# Side-chain replacements in a minibinder against a Brassica MYB transcription factor

The starting design is a helical minibinder of 94 residues, modeled against a sequence from a Brassica MYB transcription factor that may represent just one domain of the protein.

Target sequence: MMYAQRRKWSAEEEEALLAGICKYGPGKWSYIINDPEFRAQLSNRTNIDLKDKWRNMTIKEEAKTLVNKI

Starting design: PSVMDKLKKRFKKLAKKKEKKYGKKAVRKAKLLEDIFINIAIDIYKDELADEQGGVDVEDVVLTEEVLEAGFDYIWETVKRLFIEVLDLIVASQ

The predicted pose of the binder on its target:
């Protein structure tokens, strides 16, 4: 069964993730998900979802950097 | 064979497979980055391990051969994603 809305990150969710990473650092996914500051934006996400999103963002940024160097 | 040897063997096979979709020229360019892809993937795995140990400093995570073997699939998936992302960007810039 496919839930397209659950797979796709909204701008509000991405903004909350980045703010949480600024506040706690990457890797503190449970701290971010349990912080009331981000609860409204991230209520449908788990700590695993945050980790996976950050990994994908990191991979995309690294790929851009590498292509600019070659 | 070491984790590094296994990763390089897998990468060689994947690169050959991707020549049909991306062309030999783009694949040759991206292959120059093989060691860099592997190093980035290991760094990302190290960050994952630091999180799993309760958020220790990444500098304190020890990467023995046993630890790398345990994370082989995780590391390889990251290498694949890096390679494909770079290939997509190279082709888009042509």
């Amino acid at each position: 069964m496919m839930y397209a809305q659950r797979r796709k990150w909204s701008a509000e969710e991405e903004e909350a993730l980045l703010a949480g990473i600024c506040k706690y650092g990457p890797g503190k996914w449970s701290y971010i998900i349990n912080d009331p500051e981000f609860r409204a934006q991230l209520s449908n996400r788990t700590n695993i979802d945050l980790k996976d999103k950050w990994r994908n963002m990191t991979i995309k940024e690294e790929a851009k950097t590498l292509v600019n160097k070659i | 064979p070491s984790v590094m040897d296994k990763l390089k063997k897998r990468f060689k096979k994947l690169a050959k497979k991707k020549e049909k979709k991306y062309g030999k020229k783009a694949v040759r360019k991206a292959k120059l980055l093989e060691d860099i892809f592997i190093n980035i993937a290991i760094d990302i795995y190290k960050d994952e391990l630091a999180d799993e140990q309760g958020g220790v400093d990444v500098e304190d995570v020890v990467l023995t051969e046993e630890v790398l073997e345990a994370g082989f699939d995780y590391i390889w998936e990251t290498v694949k994603r890096l390679f494909i992302e770079v290939l997509d960007l190279i082709v888009a810039s042509q």

All structures and binding effects described here are computed estimates, and none has been tested experimentally.

The binder presents its second and third helices to the target. Along helix 2, Leu33, Ile36, Phe37, Ile40 and Ile44 form a nonpolar ridge against target residues Ile70, Leu66, Glu62 and Thr58. Farther along, the binder's Glu48 and Asp51 form salt bridges with target Lys51. On helix 3, Tyr74, Thr78 and Arg81 make hydrogen bonds at target Arg55 and Asn56, while the binder's Leu82, Val86, Leu89 and Ile90 cover a strip from target Ile59 to Ile70.

Each mutant is compared with the parent sequence, meaning the best design up to that point.

## 1. Phenylalanine 37 to isoleucine

Changing phenylalanine 37 to isoleucine gives a mutant that is predicted to bind better. The aromatic ring on helix 2 rests against target Leu66, which the smaller isoleucine only grazes. Helix 3, however, gains contacts: binder Leu82 meets target Glu62 and Ala63, and binder Val86 meets target Leu66. Removing bulk from one helix may let its neighbor settle closer. Ile37 is carried forward.

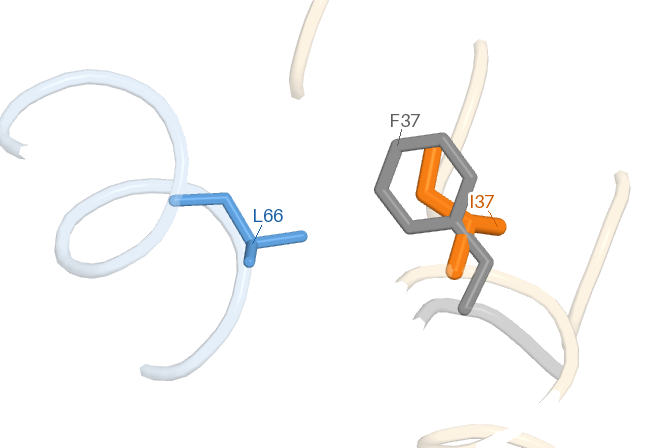
Phenylalanine 37 to isoleucine beside target Leu66, with the old side chain in gray, the new one in orange and the target in blue. The close-ups each come from a single predicted structure, whose polar contacts are dashed; the text follows the consensus of the predictions, so the two can differ.

## 2. Glycine 54 to tyrosine

The replacement of glycine 54 to tyrosine ranks far worse. This loop glycine sits at the edge of target Lys28. The mutant cannot be placed reliably on the target, so its contacts offer no explanation. The loop may need glycine's backbone freedom, or it may lack room for a ring. Gly54 stays.

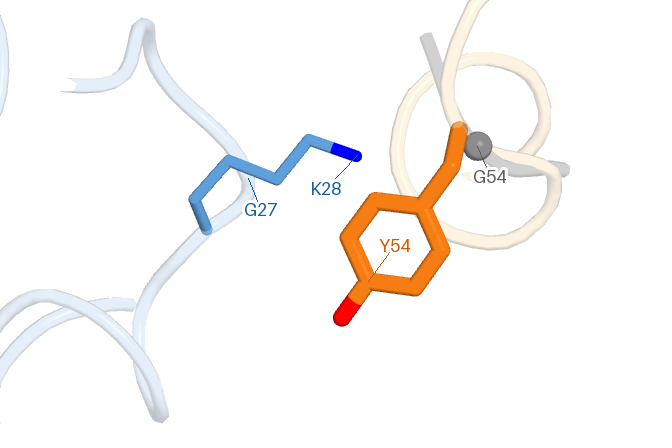
Glycine 54 to tyrosine, with the mutant overlaid on the earlier design's pose near target Gly27 and Lys28.

## 3. Isoleucine 36 to aspartate

With isoleucine 36 changed to aspartate, the design is predicted to bind far better. Both side chains lie against target Leu66 from helix 2, but aspartate also forms a salt bridge with target Lys69. The gain probably comes from pairing a charge at the border of the nonpolar patch while keeping the existing contact. Asp36 joins the parent sequence.

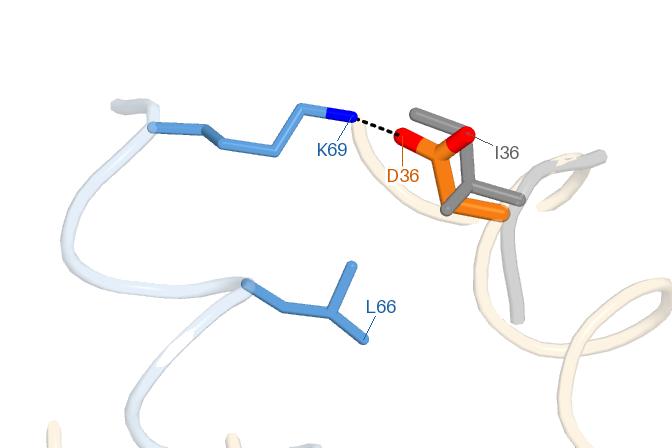
Isoleucine 36 to aspartate, with target Leu66 and Lys69.

## 4. Aspartate 47 to valine

Switching aspartate 47 to valine is computed to be favorable. The aspartate on helix 2 has no lasting partner on the target, whereas valine nestles against target Pro26 and Trp54. Nearby, binder Ile44 also reaches that tryptophan, and binder Asp51 meets target Trp29 and regains its salt bridge with target Lys51.

In exchange, binder Glu48 loses its packing against that lysine, and binder Arg81 loses a salt bridge to target Asp52. Covering the proline and tryptophan rings with a nonpolar side chain seems to outweigh these losses. Val47 is kept.

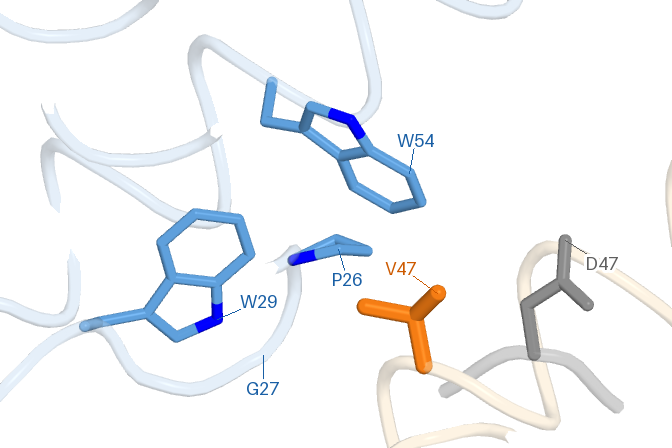
Aspartate 47 to valine among target Pro26, Gly27, Trp29 and Trp54.

## 5. Glutamate 85 to lysine

Changing glutamate 85 to lysine leaves the ranking about the same. From helix 3, glutamate skims target Ile59, Lys60 and Ala63, while lysine makes firmer contact with the alanine. Since reversing the charge has so little predicted effect, charge probably matters little here. The parent sequence keeps Glu85.

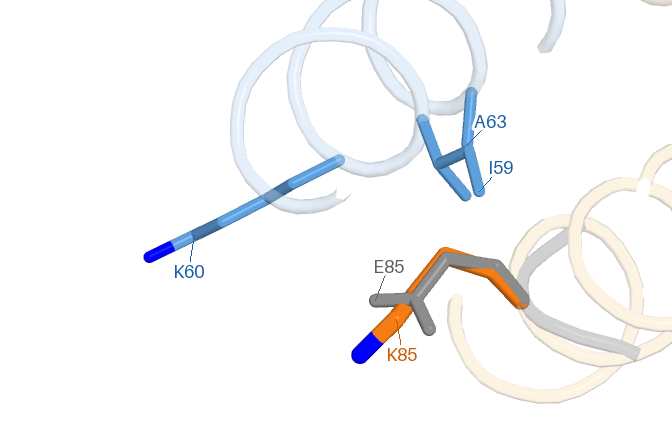
Glutamate 85 to lysine near target Ile59, Lys60 and Ala63.

## 6. Glutamate 85 to valine

At the same position, glutamate 85 to valine is predicted to be tolerated, without benefit. Valine also firms up the light contact with target Ala63, but binder Leu82 loses touch with target Glu62. Acidic, basic and nonpolar residues all rank alike, suggesting that this position contributes little. Glu85 again remains.

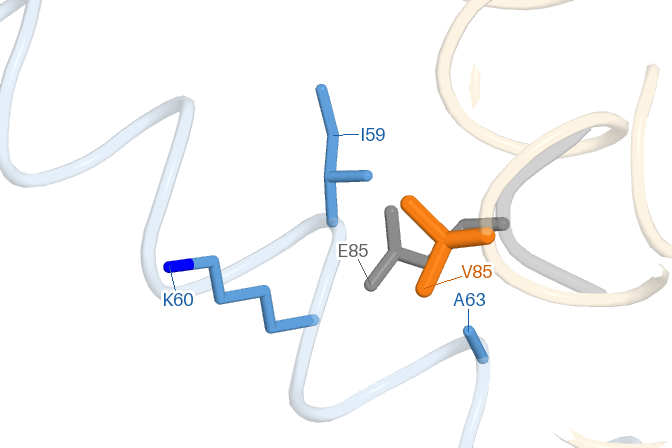
Glutamate 85 to valine, shown with target Ile59, Lys60 and Ala63.

## 7. Lysine 6 to glutamate

The mutant carrying lysine 6 to glutamate ranks level with the parent sequence. The position is on helix 1, and neither side chain makes a persistent contact with the target. The reversed charge is presumably too distant to matter, and it is not adopted.

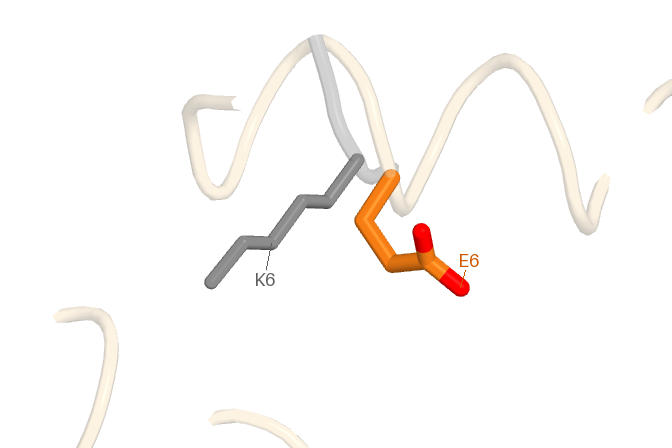
Lysine 6 to glutamate, with no target residue close enough to be drawn.

## 8. Aspartate 43 to lysine

Turning aspartate 43 to lysine is expected neither to help nor to hurt. The aspartate on helix 2 has no regular target contact, and lysine just brushes target Glu62. Although their charges are opposite, no salt bridge appears, perhaps because a flexible, exposed lysine is equally well served by water. Asp43 stays.

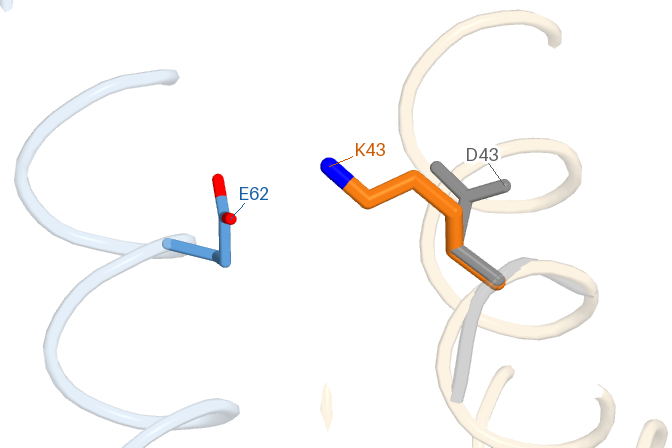
Aspartate 43 to lysine beside target Glu62.

## 9. Leucine 33 to methionine

The change of leucine 33 to methionine is computed to be neutral. Either residue on helix 2 covers target Leu66 and Ile70, and in the mutant, binder Lys29 also leans on that isoleucine. The two similarly sized nonpolar side chains appear to do the same job, so Leu33 is retained.

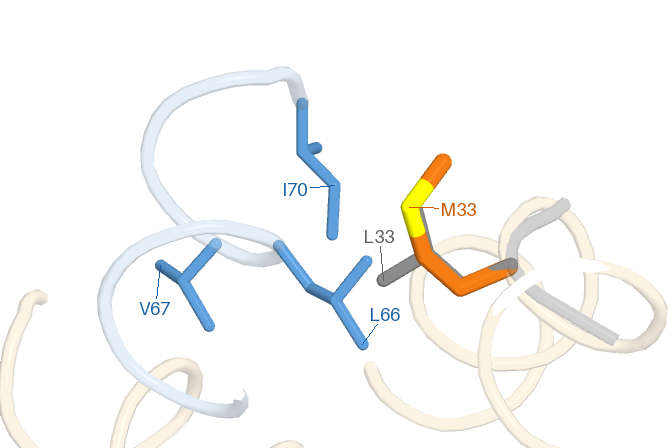
Leucine 33 to methionine, with target Leu66, Val67 and Ile70.

## 10. Aspartate 51 to isoleucine

Changing aspartate 51 to isoleucine is predicted to be damaging. The aspartate on helix 2 touches target Gly27 and Trp29 and pairs with target Lys51. Isoleucine lies against target Pro26 and Gly27 but cannot form the salt bridge.

Other contacts go too: binder Ile44 leaves target Trp54, binder Val47 leaves target Pro26, and binder Asp57 loses its salt bridge with target Lys28. Binder Glu48 and Arg81 recover their earlier contacts with target Lys51 and Asp52, evidently too little to compensate. Asp51 seems to hold this end of the binder in position, and it stays.

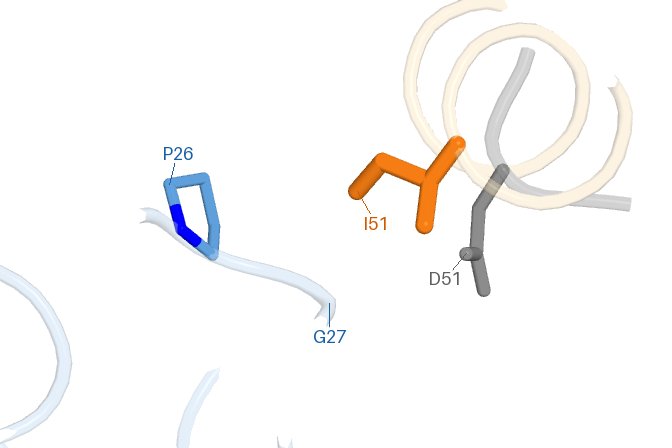
Aspartate 51 to isoleucine near target Pro26 and Gly27, with the old binder overlaid on the new pose.

## 11. Arginine 81 to lysine

Arginine 81 to lysine makes little difference to predicted binding. On helix 3, both residues rest on target Ile59 and put a positive charge near target Arg55. Lysine gives up the hydrogen bond to target Asn56, which suggests that this bond adds little. Because the charge is conserved, the mutant does not test the cost of the repulsion. Arg81 remains.

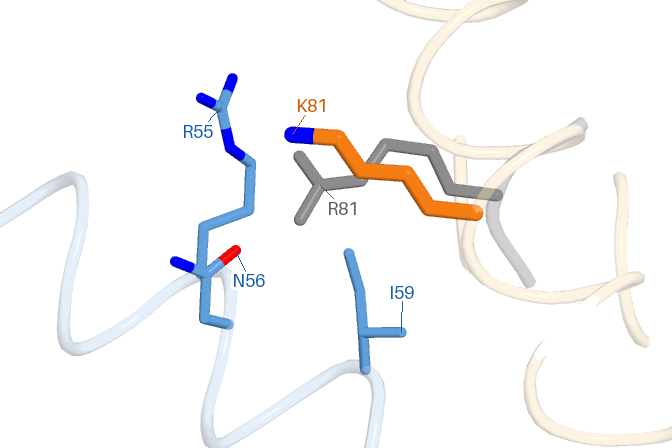
Arginine 81 to lysine alongside target Arg55, Asn56 and Ile59.

## 12. Lysine 29 to leucine

With lysine 29 changed to leucine, the design ranks much as before. Both side chains on helix 2 make only glancing contact with target Ile70. A nonpolar residue probably buries too little surface here to pay off, and the parent sequence is unchanged.

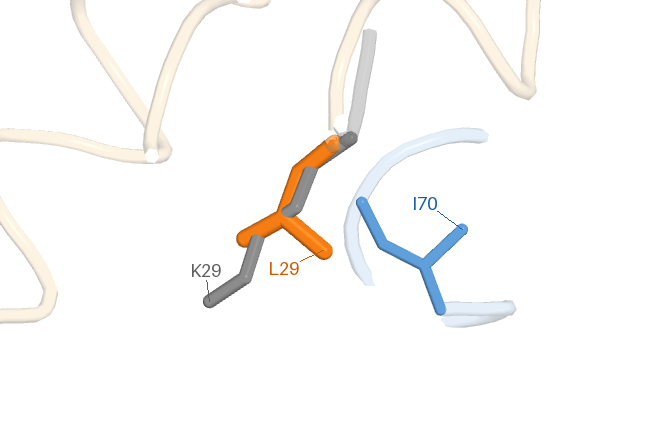
Lysine 29 to leucine near target Ile70.

## 13. Aspartate 43 to methionine

The aspartate 43 to methionine mutant is predicted to bind about as well as the parent sequence. Methionine just reaches target Trp54 and Thr58, where aspartate makes no sustained contact. As with lysine, the longer side chain seems to get only as far as the fringe of the interface. It is not carried forward.

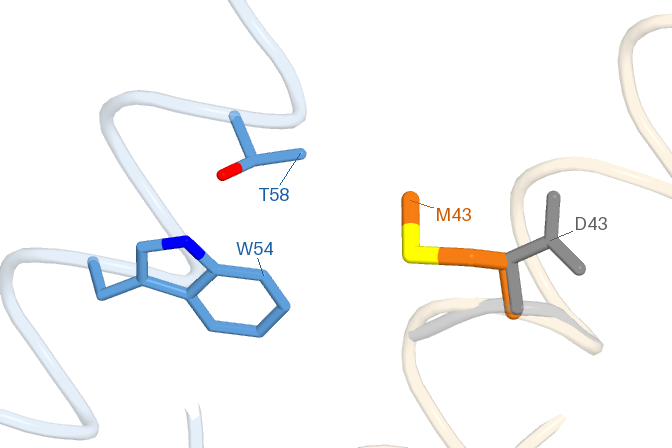
Aspartate 43 to methionine, with target Trp54 and Thr58.

## 14. Leucine 89 to glutamate

Switching leucine 89 to glutamate is predicted to be tolerated, with no clear change. Both residues on helix 3 lie across target Ala63, Lys64 and Val67. Glutamate's methylene groups may preserve the packing while its charged tip stays in water. Leu89 is retained.

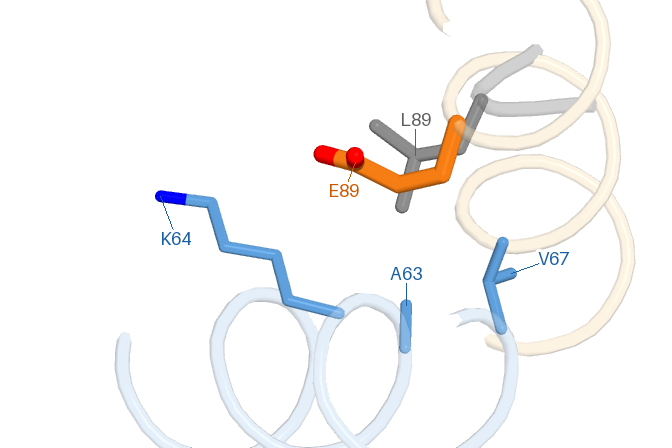
Leucine 89 to glutamate against target Ala63, Lys64 and Val67.

## 15. Valine 58 to leucine

For valine 58 to leucine, computed binding is essentially unchanged. This loop position grazes target Pro26 with either side chain, so the extra carbon apparently adds no useful contact. Val58 stays.

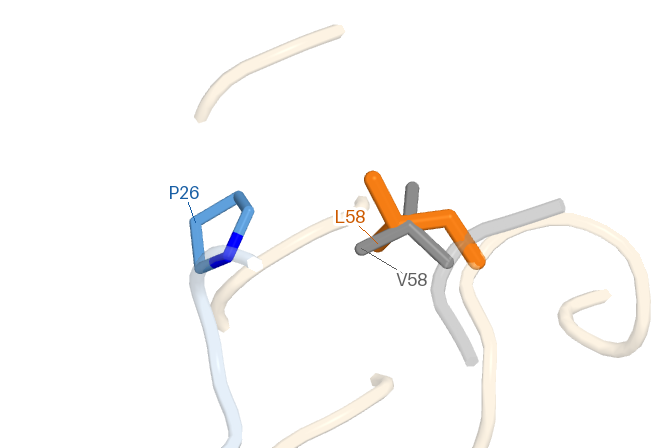
Valine 58 to leucine beside target Pro26.

## 16. Isoleucine 40 to tryptophan

Changing isoleucine 40 to tryptophan is expected to hurt binding. Isoleucine sits in the middle of the helix 2 ridge, against target Glu62 and Leu66. Tryptophan keeps the glutamate contact but trades the leucine for target Thr58 and Ile59.

Meanwhile, binder Ile44 loses target Arg55 and Thr58, and binder Thr78 loses target Ile59. The large ring appears to displace its neighbors from surface they already cover. The parent sequence keeps Ile40.

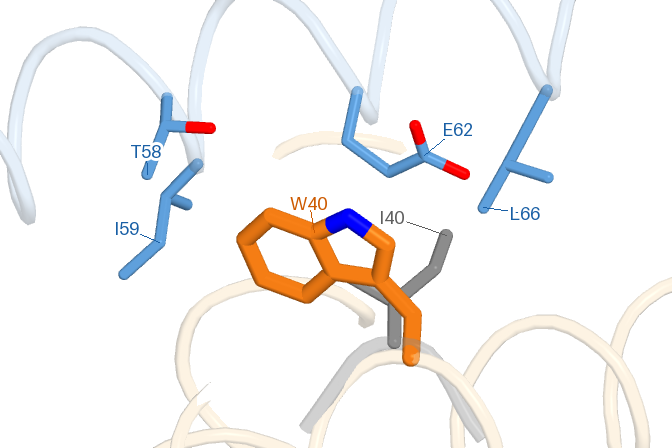
Isoleucine 40 to tryptophan among target Thr58, Ile59, Glu62 and Leu66.

## 17. Isoleucine 37 to valine

The isoleucine 37 to valine mutant ranks on a par with the parent sequence. Each residue makes only faint contact with target Leu66. This fits the idea that the benefit at position 37 comes from removing the phenylalanine ring, with either smaller branched residue serving. Ile37 remains.

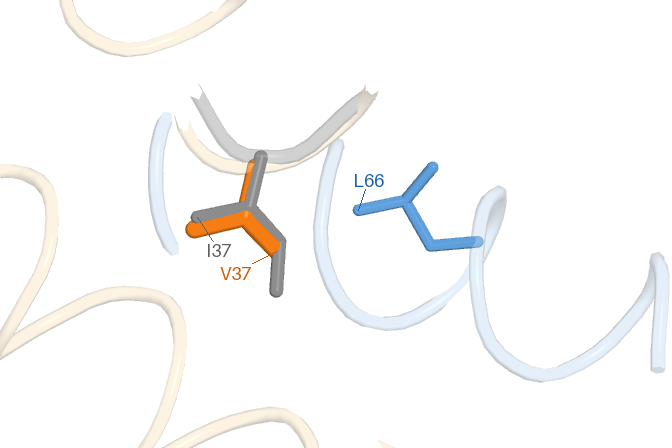
Isoleucine 37 to valine next to target Leu66.

## The best-ranked design

Final sequence: PSVMDKLKKRFKKLAKKKEKKYGKKAVRKAKLLEDDIINIAIDIYKVELADEQGGVDVEDVVLTEEVLEAGFDYIWETVKRLFIEVLDLIVASQ

This design combines phenylalanine 37 to isoleucine, isoleucine 36 to aspartate and aspartate 47 to valine, all on helix 2. It is predicted to bind far better than the starting design, and its interface is modeled with confidence.

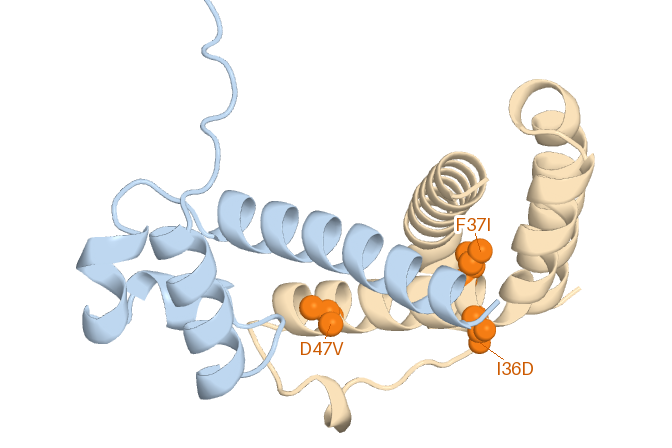
The whole final complex, with the target in pale blue, the binder in pale orange and the side chains that differ from the start as orange spheres.

## What this target wants from a binder

The predictions favor two helices bearing nonpolar side chains of moderate size. On helix 2, binder Leu33, Ile40, Ile44 and Val47 follow the target from Ile70 and Leu66 to Trp54 and Pro26, with isoleucine or valine preferred at binder position 37. On helix 3, binder Leu82, Val86 and Ile90 cover target Ile59, Ala63, Val67 and Ile70, and binder Thr78 hydrogen-bonds to target Arg55, although no mutant tests these positions.

Around this core, the models favor acidic residues facing the target's lysines: binder Asp36 with Lys69, binder Glu48 and Asp51 with Lys51, and binder Asp57 with Lys28. The mutants directly support Asp36 and Asp51. Binder positions 6, 29, 33, 43, 58, 81, 85 and 89 accept the replacements tried without predicted gain.

The predictions argue against bulky aromatic rings at binder positions 37 and 40, tyrosine in place of the loop's Gly54, and giving up the Asp51 salt bridge for nonpolar contact.